Substitutions in a minibinder against Pseudodesulfovibrio glutaredoxin

The target was glutaredoxin from Pseudodesulfovibrio: MAEVVIYGKPACPHTQKALNAYPEAEFRDVLASSQFLEESLHFSGGQRRIPVILKNGEPSIGFNGGS

The starting binder had this sequence: SAREEILRLAKEILRYAREGEFEKALEKLDELERVAERVGDPEVLTVVAYLRIFLRKRDKKAVFNVLEAYYYFSEFRDDEEFRRLVDEAKRSLQ

Every structure and outcome here was predicted by computer, and none was measured.

1. The first candidate had phenylalanine in place of Ala69, in the binder's fourth helix, and the model expected binding to fall sharply from that of the parent, the best design so far. The alanine's methyl group had nestled against the target's Val30, Leu31 and Leu37. With phenylalanine, no reliable complex emerged. A hydrophobic patch can welcome a larger side chain, but here there was probably no room for a ring.

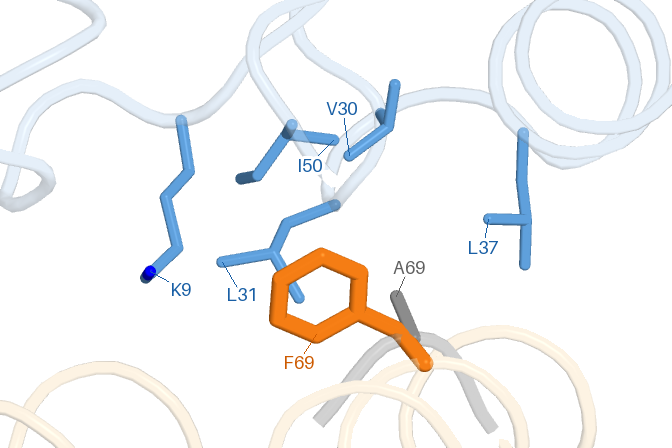
Phenylalanine in place of Ala69 near the target's Val30, Leu31 and Leu37, with the old side chain gray, the new one orange and target residues blue. Dashes in these pictures mark polar contacts in a single prediction; the text counts only contacts that most of the models share.

2. With phenylalanine in place of Glu43 and isoleucine in place of Val66, predicted binding seemed far weaker than the parent's. Glu43, in the third helix, had formed a salt bridge with the target's Lys9, while Val66, in the fourth, had rested on the target's Leu31. The model could not place this binder with confidence. Losing the polar partner for lysine may have mattered, as may the extra bulk at 66, but the two could not be separated.

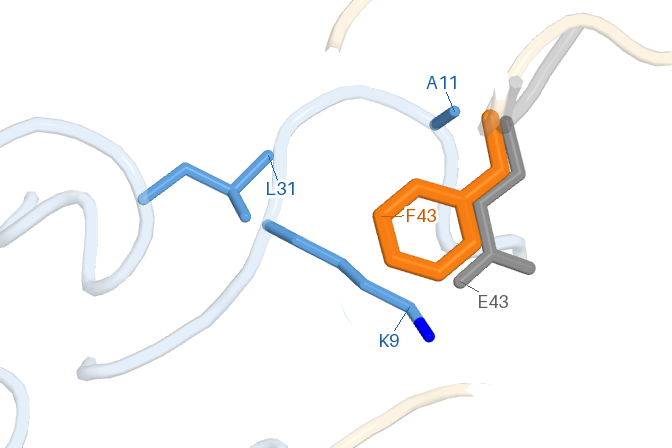
Phenylalanine in place of Glu43, with the target's Lys9, Ala11 and Leu31.

3. Next came asparagine in place of Tyr72 and serine in place of Phe73, a pair that badly underperformed the parent in the prediction. These neighbouring rings in the fourth helix had covered a broad area of the target. Tyr72 lay against Leu37, Leu41 and Arg48, and Phe73 against Lys9, Val30, Leu37, Arg48, Arg49 and Ile50. No dependable arrangement was found, presumably because small polar side chains could not cover that surface.

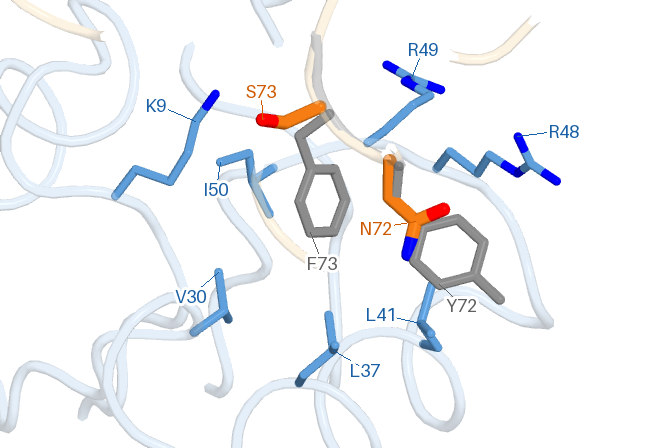
Asparagine in place of Tyr72 and serine in place of Phe73, laid onto the parent's pose near the target's Leu37, Leu41, Arg48 and Ile50.

4. For serine in place of Phe73 alone, the model expected binding to drop steeply. The serine hydrogen-bonded to the target's Lys9 and touched Ile50, but the ring's packing on Val30, Leu37, Arg48 and Arg49 was gone. A hydrogen bond was apparently poor compensation for so much nonpolar contact, which can include the carbon stems of arginines as well as conventional hydrophobic residues.

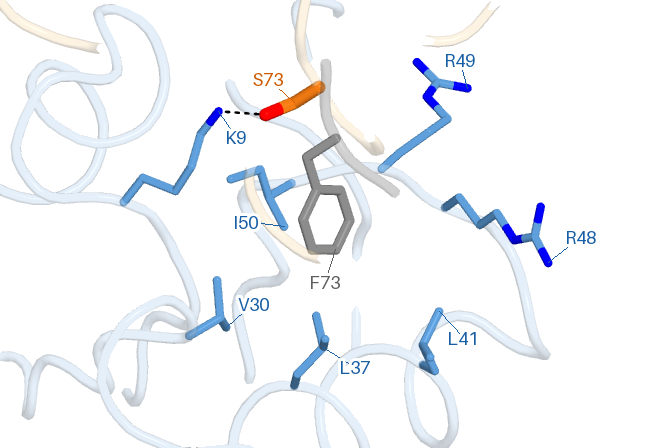
Serine in place of Phe73, with the target's Lys9, Val30, Leu37, Arg48, Arg49 and Ile50.

5. With leucine in place of Ala69, modelled binding seemed much weaker than the parent's. Chemically, leucine was a natural match for the target's Val30, Leu31 and Leu37, where the alanine had packed, yet the model settled on no convincing complex. A flexible aliphatic group had failed just as the ring did, which pointed to size as the difficulty.

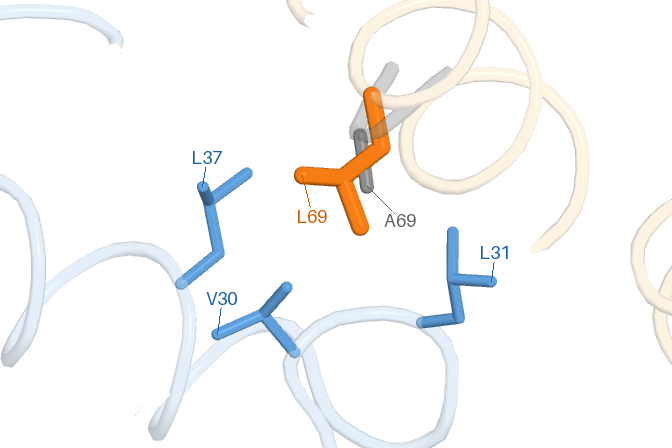
Leucine in place of Ala69, with the target's Val30, Leu31 and Leu37.

6. The candidate with glutamine in place of Ala69 fell far short of the parent in the prediction. Again the binder's position was left uncertain. Glutamine would bring both length and a polar amide into the hydrophobic spot that alanine had filled. The simplest reading of all three replacements was that the fourth helix ran too close to the target here to admit a long side chain.

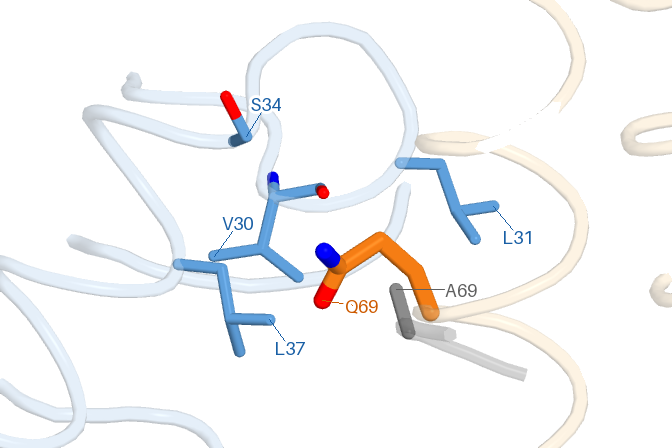
Glutamine in place of Ala69, with the target's Val30, Leu31, Ser34 and Leu37.

7. For lysine in place of Tyr50 and glutamate in place of Arg77, the model expected a large fall in binding. Tyr50, in the third helix, had hydrogen-bonded to the target's Asp29 and packed on Asp29, Leu31 and Ala32. Arg77, in a binder loop, had packed on the target's Arg48 and made hydrogen bonds with it involving the backbones, despite their like charges. On paper, each substitution offered an opposite charge to its neighbour, but no trustworthy complex resulted. The existing fit may have been worth more than charge pairing, though either substitution could have been responsible.

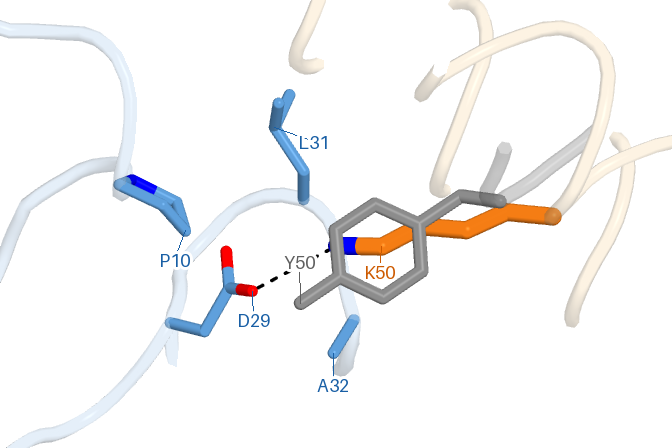
Lysine in place of Tyr50, with the target's Pro10, Asp29, Leu31 and Ala32.

8. With histidine in place of Tyr70, predicted binding seemed stronger than the parent's, and this candidate became the new parent. The tyrosine, in the fourth helix, had only grazed the target's Leu31, whereas the smaller histidine hydrogen-bonded to the target's Lys9. An uncharged imidazole can accept such a bond from lysine. The interface also shifted: the binder's Glu43 gained packing on the target's Ala11 and Cys12, while Phe73 let go of the target's Lys9 and Tyr50 of its Ala32. The benefit may have come from the new bond, the resettling or both.

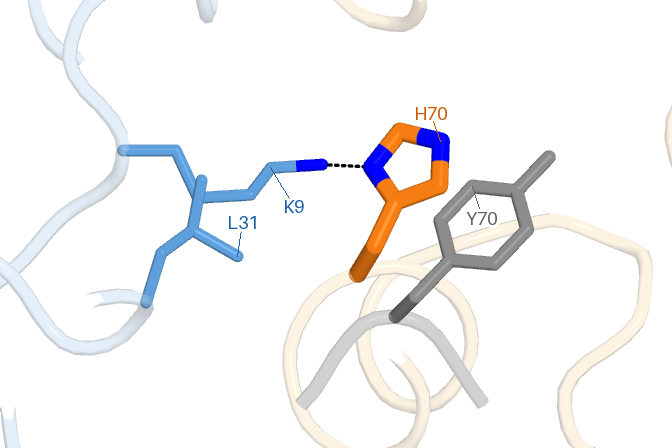
Histidine in place of Tyr70, with the target's Lys9 and Leu31.

9. Methionine in place of Ala10, together with serine in place of Phe73, left the candidate far behind its parent in the prediction. Position 10, in the first helix, had no consistent contact with the target before or after. Ser73 hydrogen-bonded to the target's Lys9 and kept Ile50, but gave up Val30, Leu37, Arg48 and Arg49, and the binder's Arg77 stopped packing on Arg48. Since serine alone had been so costly earlier, it was the likely cause.

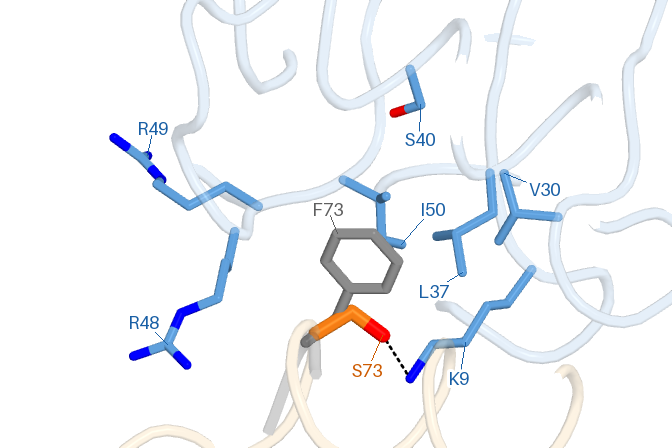
Serine in place of Phe73 in the histidine-bearing binder, with the target's Lys9, Val30, Leu37, Arg48, Arg49 and Ile50.

10. For proline in place of Ser74 and tyrosine in place of Phe76, the model expected binding to fall. Both sat in the loop after the fourth helix, and neither original residue had held a steady target contact. Tyr76 still had none, but Pro74 packed on the target's Arg48, and the binder's Glu68 gained a salt bridge to that arginine. Against this, Glu43 lost its salt bridge to the target's Lys9, Tyr72 its contact with Leu41, and Phe73 its contact with Val30. Proline restricts the backbone and may have disturbed the end of the helix, although it was not tested alone.

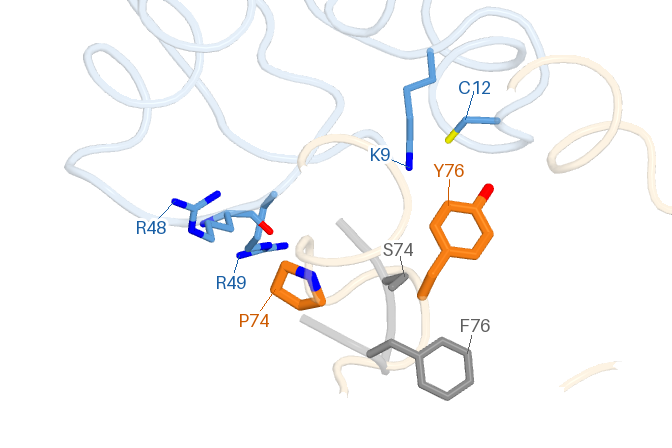
Proline in place of Ser74 and tyrosine in place of Phe76, with the target's Lys9, Cys12, Arg48 and Arg49.

11. With glycine in place of Phe73, modelled binding seemed weaker than the parent's. The ring's packing on the target's Val30, Leu37, Arg48, Arg49 and Ile50 gave way to a backbone-to-backbone hydrogen bond with Arg48. The binder's Glu43 reached the target's Pro13, and His70 gained a backbone hydrogen bond with Lys9. These adjustments may explain why the loss was milder than with serine, but they did not appear to replace the ring.

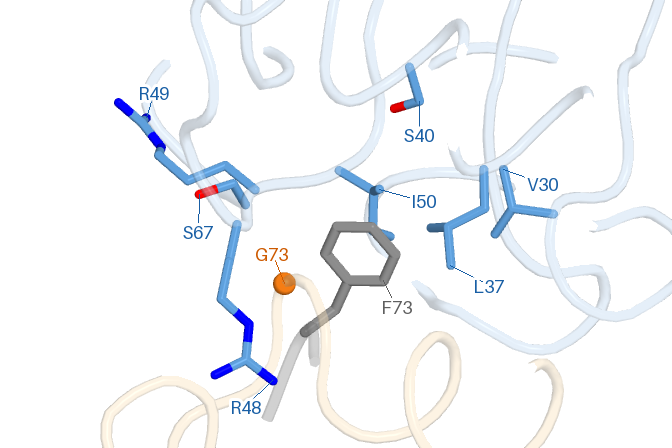
Glycine in place of Phe73, with the target's Val30, Leu37, Arg48, Arg49 and Ile50.

12. The candidate with glutamine in place of Glu43 and methionine in place of Tyr72 outperformed the parent in the prediction, and both substitutions were carried forward. Gln43 traded the salt bridge with the target's Lys9 for a hydrogen bond and kept the packing on Ala11 and Cys12. In this parent, Tyr72 had packed on the target's Leu41 and Arg48, and Met72 reached Leu37 as well, perhaps because a flexible chain could follow that surface better than a flat ring. The binder's Tyr50 also regained the target's Ala32, while Phe73 lost Val30. This comparison alone could not divide the credit.

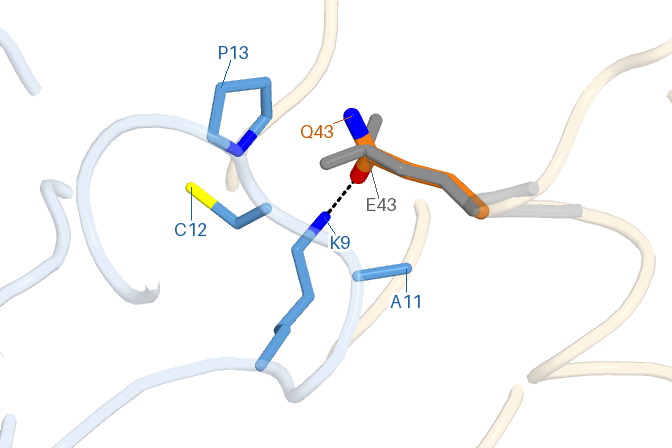
Glutamine in place of Glu43, with the target's Lys9, Ala11, Cys12 and Pro13.

13. For valine in place of Ala69 and glycine in place of His70, the model expected binding to decline. Valine touched the same target residues as alanine, namely Val30, Leu31 and Leu37. His70 by now only brushed the target's Lys9 and Leu31, and glycine made no lasting contact. The binder's Thr46 also came away from the target's Pro10. Valine may have crowded the site, or glycine may have loosened the helix, and the pairing left the question open.

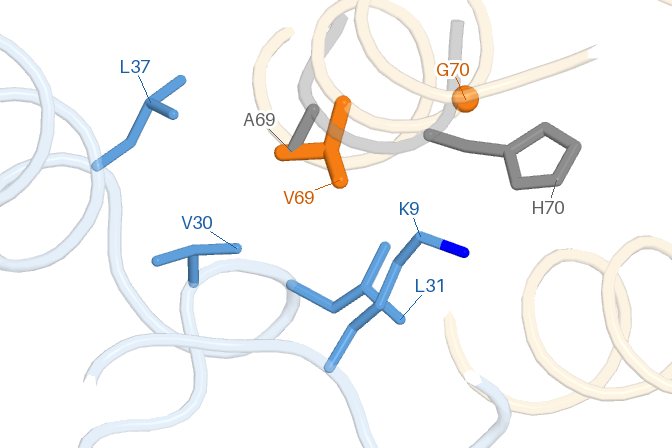
Valine in place of Ala69 and glycine in place of His70, with the target's Lys9, Val30, Leu31 and Leu37.

14. With tyrosine back in place of Met72, predicted binding seemed weaker than the parent's. The ring kept the target's Leu41 and Arg48 but missed Leu37, and the binder's Tyr50 again lost the target's Ala32. His70 recovered its hydrogen bond to the target's Lys9, which evidently was not enough. Because Gln43 stayed, this reversal showed that methionine itself contributed, plausibly through its fit against both leucines.

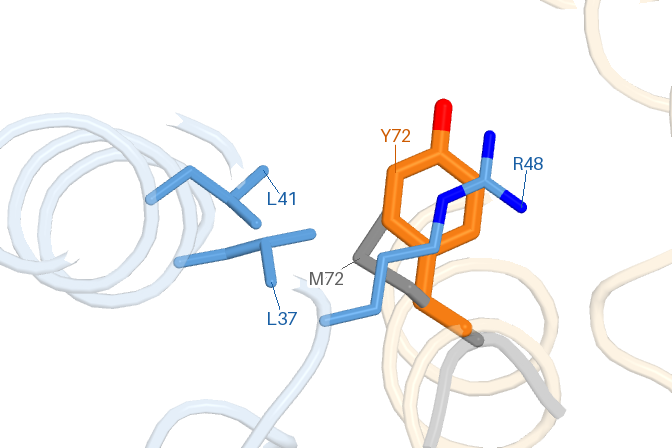
Tyrosine in place of Met72, with the target's Leu37, Leu41 and Arg48.

15. Tyrosine in place of Phe76, on its own, roughly matched the parent in the prediction and was not kept. Neither ring at this loop position made a persistent contact with the target, so the added hydroxyl had little to change. That suggested proline had been the trouble in the tenth candidate, although the parent there was different.

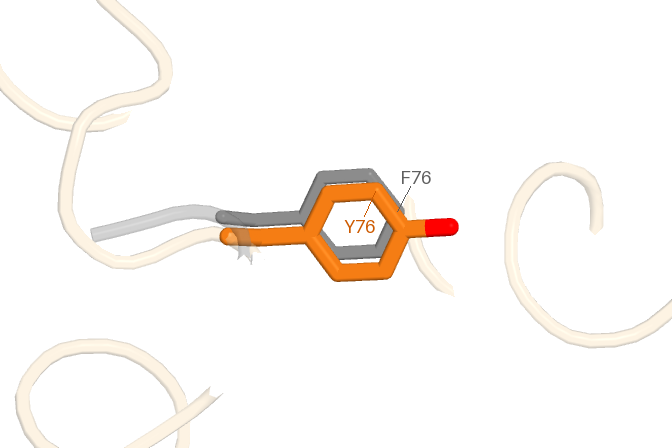
Tyrosine in place of Phe76, with no target residue near enough to be drawn.

16. For serine in place of Phe73 in the current parent, the model expected binding to fall a long way. The phenylalanine had been packing on the target's Leu37, Arg48, Arg49 and Ile50, and without it no credible complex was found. The gains made elsewhere had apparently not relieved the dependence on this ring.

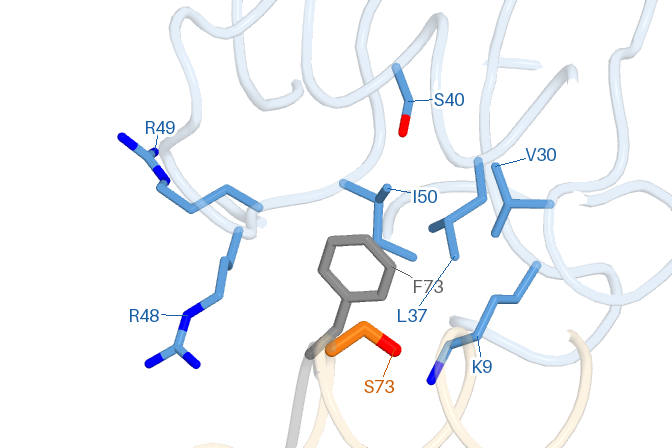
Serine in place of Phe73, laid onto the parent's pose near the target's Leu37, Arg48, Arg49 and Ile50.

17. With tyrosine in place of Met72 and proline in place of Ser74, modelled binding seemed far weaker than the parent's. Met72 had packed on the target's Leu37, Leu41 and Arg48, while Ser74 had no regular contact. The model could not position the variant reliably. Tyrosine alone had cost less, so proline probably added to the damage, perhaps by constraining the backbone right beside Phe73.

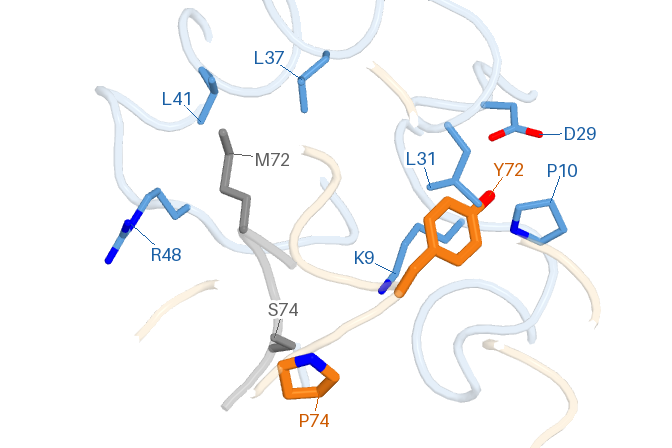
Tyrosine in place of Met72 and proline in place of Ser74, laid onto the parent's pose near the target's Leu37, Leu41 and Arg48.

The best design overall was the twelfth candidate, carrying Gln43, His70 and Met72. It had a confidently modelled interface and was predicted to bind far better than the starting binder.

Its sequence was: SAREEILRLAKEILRYAREGEFEKALEKLDELERVAERVGDPQVLTVVAYLRIFLRKRDKKAVFNVLEAHYMFSEFRDDEEFRRLVDEAKRSLQ

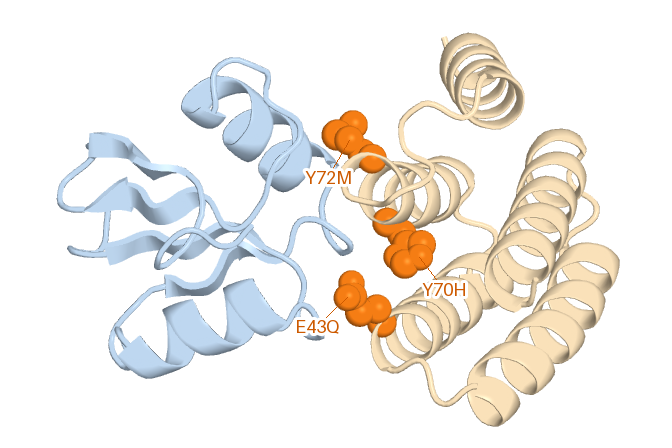
The final complex, with the target pale blue, the binder pale orange and the side chains that differ from the start shown as orange spheres.

So what did this target want? The predictions favored a fourth helix with closely fitted nonpolar side chains: a small alanine at 69 against the target's Val30, Leu31 and Leu37, a flexible methionine at 72 across Leu37, Leu41 and Arg48, and a large phenylalanine at 73 against Leu37, Arg48, Arg49 and Ile50. Near the target's Lys9 they favored polar residues, with histidine preferred to tyrosine at 70. Glutamine served at 43, though its advantage over glutamate was never isolated.

The favored design also kept the binder's Tyr50 bonded to the target's Asp29, Asn65 bonded to the backbone of Val30 and Leu31, and Thr46, Val66 and Glu68 packed on Pro10, Leu31 and Leu37, respectively. The binder's Arg77 and Asp78 engaged the target's Arg48, the aspartate through a salt bridge. None of these positions was varied alone, so their individual worth remained unknown.

The predictions argued against long or bulky side chains at 69, serine or glycine at 73 and, less certainly, proline at 74. They also cautioned against trading an established fit for an attractive-looking charge pair.